The target is the copper chaperone CopZ from Maribacter: MKIKALTLLLFIAFISCNSSKKSISSSDKTIVATTNNTAIILIEGMACQEGCANKIQTNLLQIDGIEEATISYEKAKGEVVFNPNKVSSETILKTITNTKVKDYVYTIKNVEIKK

The starting binder is a nanobody: QVQLQESGGGLVQAGGSLTLSCAVSGLISTVKDVGWFRQAPGKEREFVAAIRSANSNTYYTDSVKGRFTISRDNAKNTVFLQMNSLKPEDTAVYYCAAALEALSRSQFRPDKFDYWGQGTQVTVSS

Co-folded model of the target and the binder:
Amino acid sequence: MKIKALTLLLFIAFISCNSSKKSISSSDKTIVATTNNTAIILIEGMACQEGCANKIQTNLLQIDGIEEATISYEKAKGEVVFNPNKVSSETILKTITNTKVKDYVYTIKNVEIKK
Amino acid sequence: QVQLQESGGGLVQAGGSLTLSCAVSGLISTVKDVGWFRQAPGKEREFVAAIRSANSNTYYTDSVKGRFTISRDNAKNTVFLQMNSLKPEDTAVYYCAAALEALSRSQFRPDKFDYWGQGTQVTVSS
Repeated sequence: MKIKALTLLLFIAFISCNSSKKSISSSDKTIVATTNNTAIILIEGMACQEGCANKIQTNLLQIDGIEEATISYEKAKGEVVFNPNKVSSETILKTITNTKVKDYVYTIKNVEIKK
Repeated sequence: QVQLQESGGGLVQAGGSLTLSCAVSGLISTVKDVGWFRQAPGKEREFVAAIRSANSNTYYTDSVKGRFTISRDNAKNTVFLQMNSLKPEDTAVYYCAAALEALSRSQFRPDKFDYWGQGTQVTVSS
């Protein structure tokens, strides 16, 4: 009985993180009305950040319906936030594979869509 | 190649309004993003707002959302920063900058912008 009560106090110490600071982040009161999807895309064939990844990113960010796009050479990955009513995931993938930089060939290894 | 010229800075009382202008000239078709940055004395240059040339999408740092509006005049190659409800902490030199690649939100940093204006002083008195 007393030993189990002491163990319960140790669990309380784990719960006493500074989570009270999270309530200060309530500045998100401006919620986006439209629902966007996120595509996580594994991309093969990029040779560097500046030549390959940045060009793919620039081409994506100019498409109507793309809210955000980050293409990382280091992670071999693209993360694209898009409005599925304006642009399809297929258009996103074709934009990646059709990007022209010298003789490089970009291929899609995997796609995960999160709603 | 690309030249940027700011205007419209000045002294204004807290709660007041001011409009900054950035005239963009040169190889303007190469510009993908135009941004406003500001630098207060003793502080680093910080992102304020950006507008994307291709689709006019706008981006703001949190401290100016709802008070500042970035816009563009399609015919005059001019980007505007409308600043309302000004506070003393908005006092800074404001810089216009241009990027030749479209940037993600996390990339709105000074080292990602290729061309810079001379800056215009904004002073907000209490």

The site spans a helical stretch of the target (N54, K55, Q57, T58, L61, Q62), a strand (E68, A69, T70) and the loop residue E50. Numbering runs sequentially along each chain, without an antibody scheme. Every structure and binding change here is a computational prediction, not an observation.

We begin with R52M/A102V. The binder's R52, in CDR2, rests against target L61, while A102, in CDR3, sits on target T58 and L61 and makes backbone hydrogen bonds to Q57 and T58. What is the predicted effect on binding? Negative, and strongly so. No reliable pose emerges, and either substitution could be responsible. The starting sequence remains our working design.

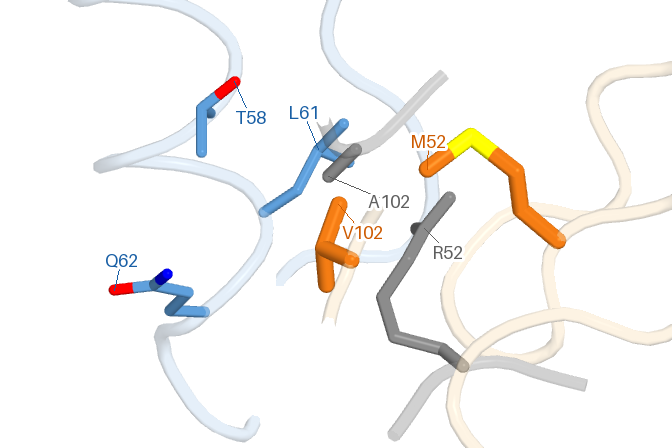
R52M/A102V beside target T58, L61 and Q62, with old side chains gray, new ones orange and target residues blue. Dashes in these pictures mark polar contacts in a single prediction; the description keeps to bonds found in a majority of the models.

R52Y/N57L changes the same arginine and the binder's N57, which only grazes target I66. Does this make the binder stickier? No, it is predicted to be far less sticky, and we drop it. Without a dependable pose, contacts cannot tell us why.

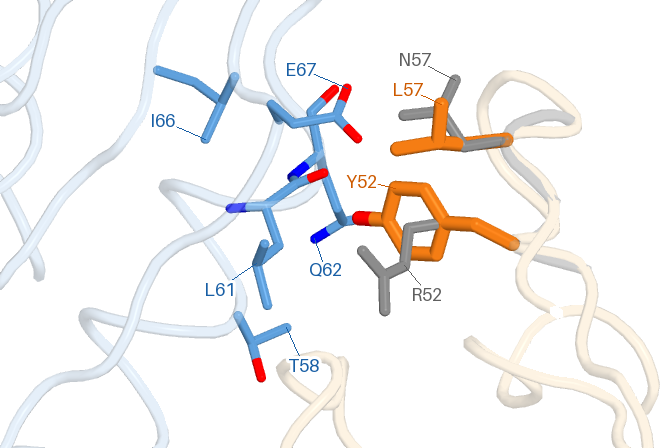
R52Y/N57L overlaid on the working design's pose, near target L61, Q62 and I66.

R52M/A54K replaces the CDR2 residues lying against target L61 and Q62, respectively. Does this variant gain or lose affinity? It loses a great deal of predicted affinity and finds no settled position. Lysine may be too long, or the arginine may be missed.

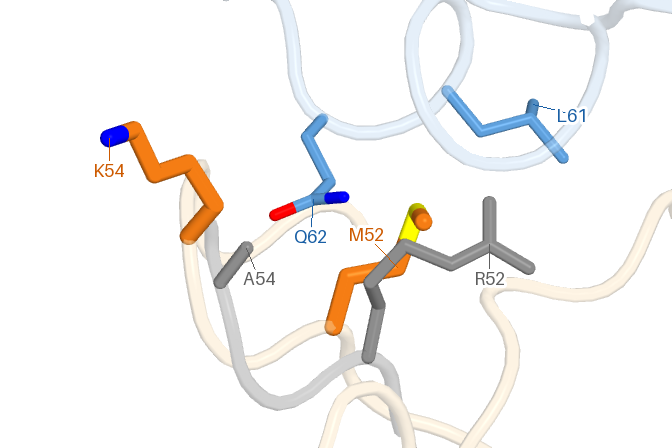
R52M/A54K beside target L61 and Q62.

A54S/E101D alters the alanine on target Q62 and a CDR3 glutamate that hydrogen-bonds to target N54. Would the pair be worth keeping? Not especially; predicted binding barely changes, so the working design stands. D101 keeps the hydrogen bond and also nestles against target N54, but S54 only brushes Q62, and the binder's R52 leaves target L61. Small gains and losses may cancel.

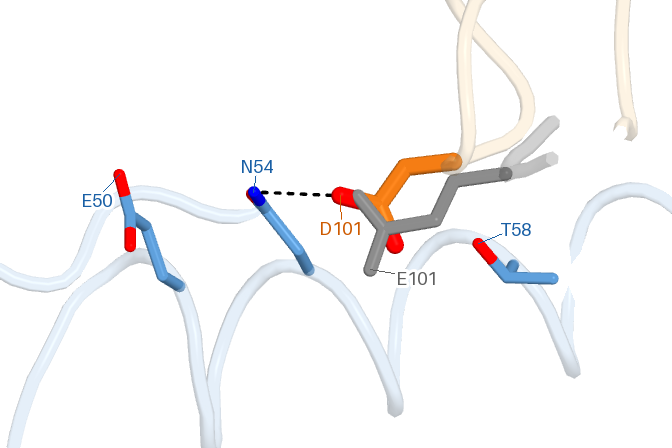
E101D beside target E50, N54 and T58.

K32L/R52K changes a CDR1 lysine lying across target T58 and Q62, plus the arginine on L61. Does recognition improve? No, modelled recognition worsens, and the pose is uncertain. Keeping a positive charge at binder position 52 is not enough to carry this pair.

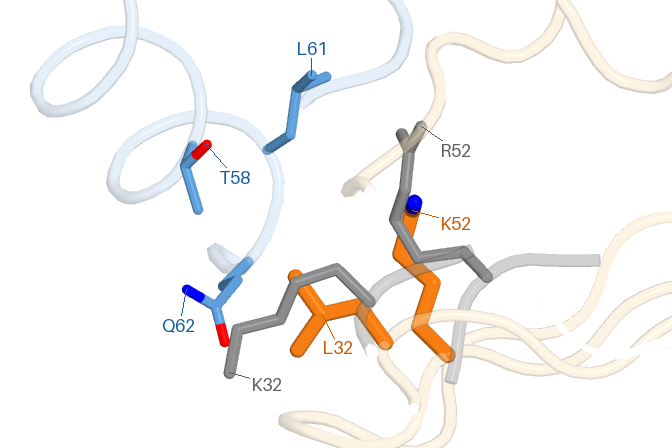
K32L/R52K beside target T58, L61 and Q62.

Now take K32N alone, shortening that side chain over target T58 and Q62. Could it weaken the interaction? Yes, it is expected to, so lysine stays. N32 hydrogen-bonds to target Q62 but gives up the packing, which suggests that here one polar bond does not repay the loss of lysine's long carbon chain.

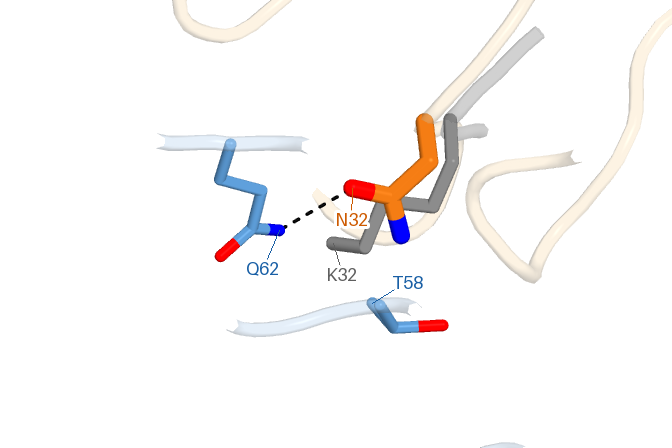
K32N beside target T58 and Q62.

A102N/R105N replaces the alanine on the target helix and a CDR3 arginine that forms a salt bridge with target E67 and a backbone hydrogen bond with E68. What is the effect on binding? Sharply negative in the prediction, with no trustworthy pose. Crowding at the helix and loss of the charge pair are both plausible causes.

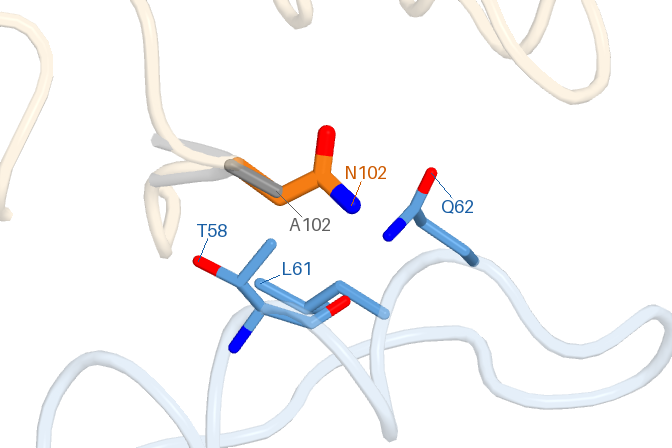
A102N overlaid on the working design's pose, near target T58, L61 and Q62.

E101D/A102V shortens the acid bonded to target N54 and enlarges the alanine on T58 and L61. Is this binder stickier? No, it is computed to be much less sticky, and its placement is unresolved. Since E101D was tolerated alongside A54S, suspicion falls on the valine.

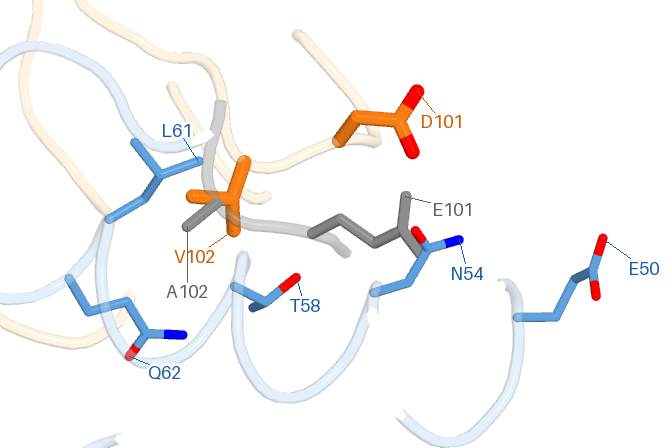
E101D/A102V beside target N54, T58 and L61.

R52E/A54I reverses the charge next to target L61 and puts a branched side chain where alanine meets Q62. Is affinity gained or lost? Predicted affinity falls steeply, and no clear pose remains. Every trial replacing the binder's R52 has fared poorly, though always with a second substitution that could share the blame.

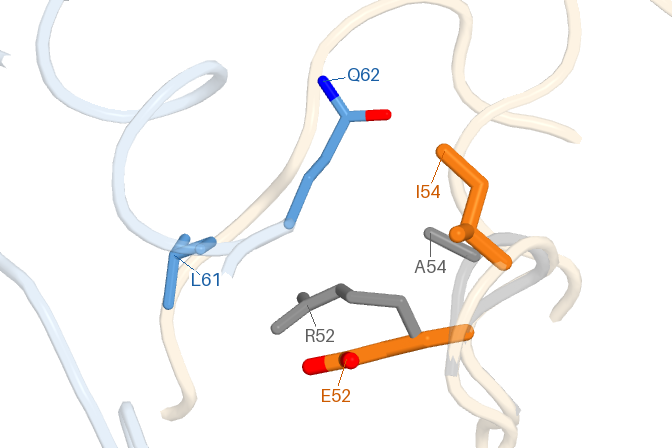
R52E/A54I overlaid on the working design's pose, near target L61 and Q62.

E101K/A102V reverses the charge facing target N54 and again enlarges the alanine on T58 and L61. Is it worth adopting? No, modelled binding declines, so we still hold the starting sequence. The drop is smaller than with E101D/A102V, perhaps because lysine better suits the nearby target E50, but there is no firm pose to confirm that.

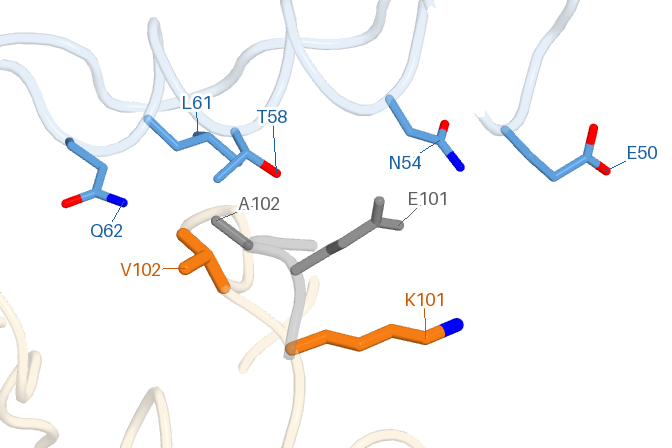
E101K/A102V beside target E50, N54, T58 and L61.

L100K/E101S changes a CDR3 leucine with no lasting target contact and the glutamate bonded to target N54. Does it confer improved recognition? Yes, predicted recognition improves, and this becomes the working design. S101 rests against target N54, while K100 has no consistent partner. The binder's R52 loses its contact with target L61, but its S104 now leans on target E68 and hydrogen-bonds to the backbone of A69. The loop may sit better, or its more positive charge may suit this acidic neighborhood; neither substitution can claim the credit alone.

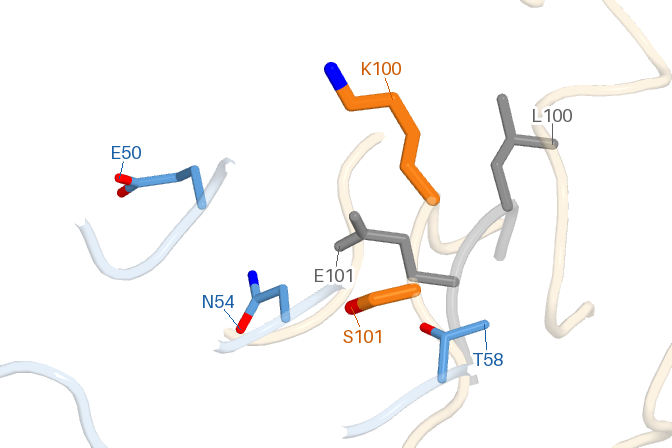
L100K/E101S beside target E50, N54 and T58.

Next comes A102V by itself, adding two methyl groups to the residue seated on target T58 and L61. Could this weaken the interaction? Yes, the prediction is far weaker, with no convincing pose, and alanine stays. Backbone hydrogen bonds probably hold this residue so close to the helix that a larger side chain cannot fit, consistent with every valine and asparagine trial here.

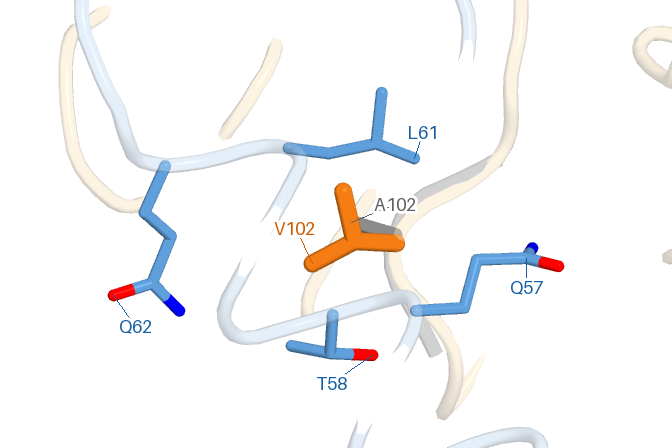
A102V overlaid on the working design's pose, near target Q57, T58 and L61.

S104I/S106R replaces two CDR3 serines: S104 touches target E68 and bonds to the A69 backbone, while S106 bonds to E68 through both backbone and side chain. What does this do to binding? The computed effect is strongly negative and the pose is undefined, so both serines stay. Bulkier residues probably disrupt a close, polar fit along the strand, even though arginine could in principle pair with glutamate.

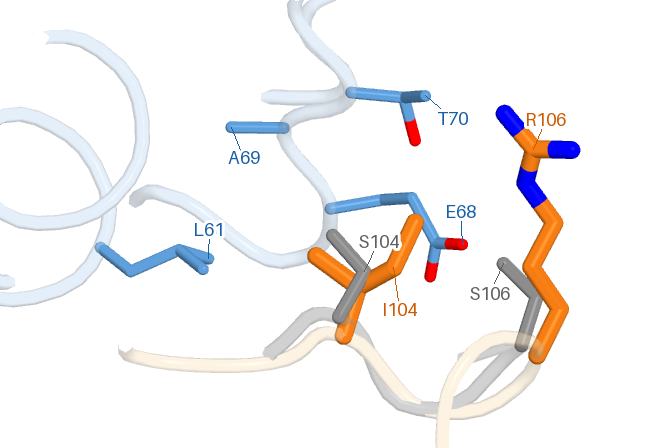
S104I/S106R overlaid on the working design's pose, near target E68, A69 and T70.

S101Y puts an aromatic ring where serine rests against target N54. Does it make the binder stickier? Yes, it is predicted to be stickier, and it joins the working design. Y101 lies against target E50, N54 and K55 and hydrogen-bonds to the E50 backbone. Its broad ring and polar tip seem to cover surface that serine cannot reach.

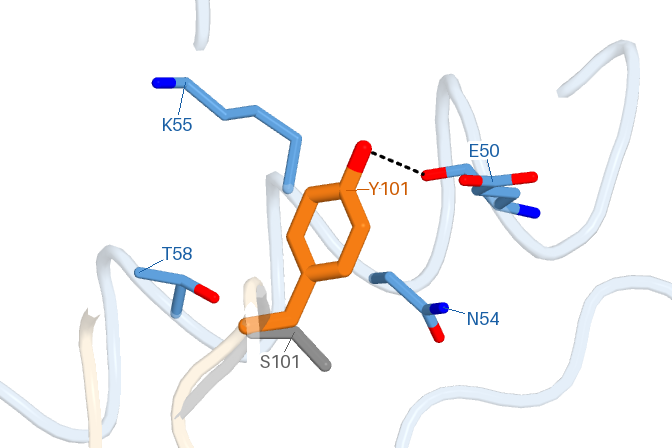
S101Y beside target E50, N54 and K55.

K32N/A54G trims the binder's lysine, now resting on target T58, and its alanine on Q62. Does the variant gain or lose affinity? It gains predicted affinity, and we keep both substitutions. N32 and G54 only skim the target, but the binder's N55 now hydrogen-bonds to the backbone of target L61, and the bonds from S106 to target E68, which vary between models, reappear. Glycine may let CDR2 settle closer. Still, K32N was unfavorable alone in the starting design and A54G is never tested alone, so either the pairing or the altered CDR3 could matter.

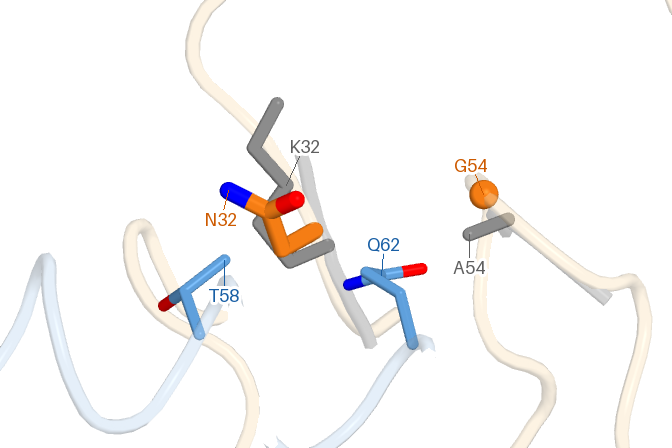
K32N/A54G beside target T58 and Q62.

The best design carries K32N/A54G/L100K/E101Y, has a confidently modelled interface, and is predicted to bind far better than the start: QVQLQESGGGLVQAGGSLTLSCAVSGLISTVNDVGWFRQAPGKEREFVAAIRSGNSNTYYTDSVKGRFTISRDNAKNTVFLQMNSLKPEDTAVYYCAAAKYALSRSQFRPDKFDYWGQGTQVTVSS

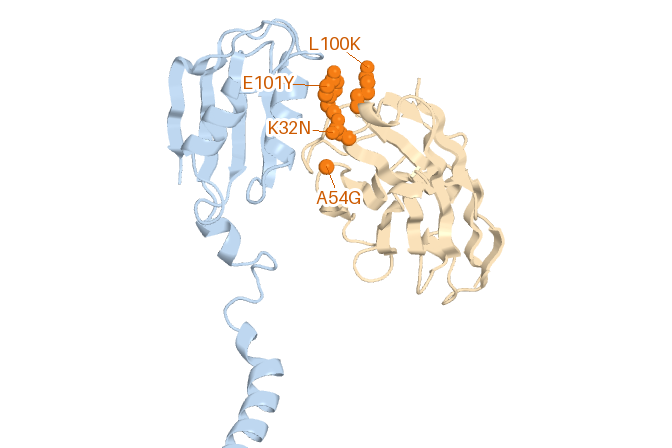
The final complex, with the target pale blue, the binder pale orange and side chains that differ from the start as orange spheres.

So what does this target want? The predictions favor an interface carried mainly by CDR3. A small alanine at binder position 102 fits against target T58 and L61, tyrosine at 101 covers E50, N54 and K55, and glutamine at 107 bonds to Q57. Lysine at 100 forms a salt bridge with target E50 in the final model, while small, polar serines at 104 and 106 hold the target strand at E68 and A69.

In support, the binder's R52 ends up against target Q62 and its N55 bonds to the L61 backbone, with glycine at 54 and asparagine at 32 favored as a pair. The predictions argue most clearly against enlarging binder position 102. On the evidence of paired substitutions only, they also discourage replacing R52 or putting bulky side chains at 104 and 106.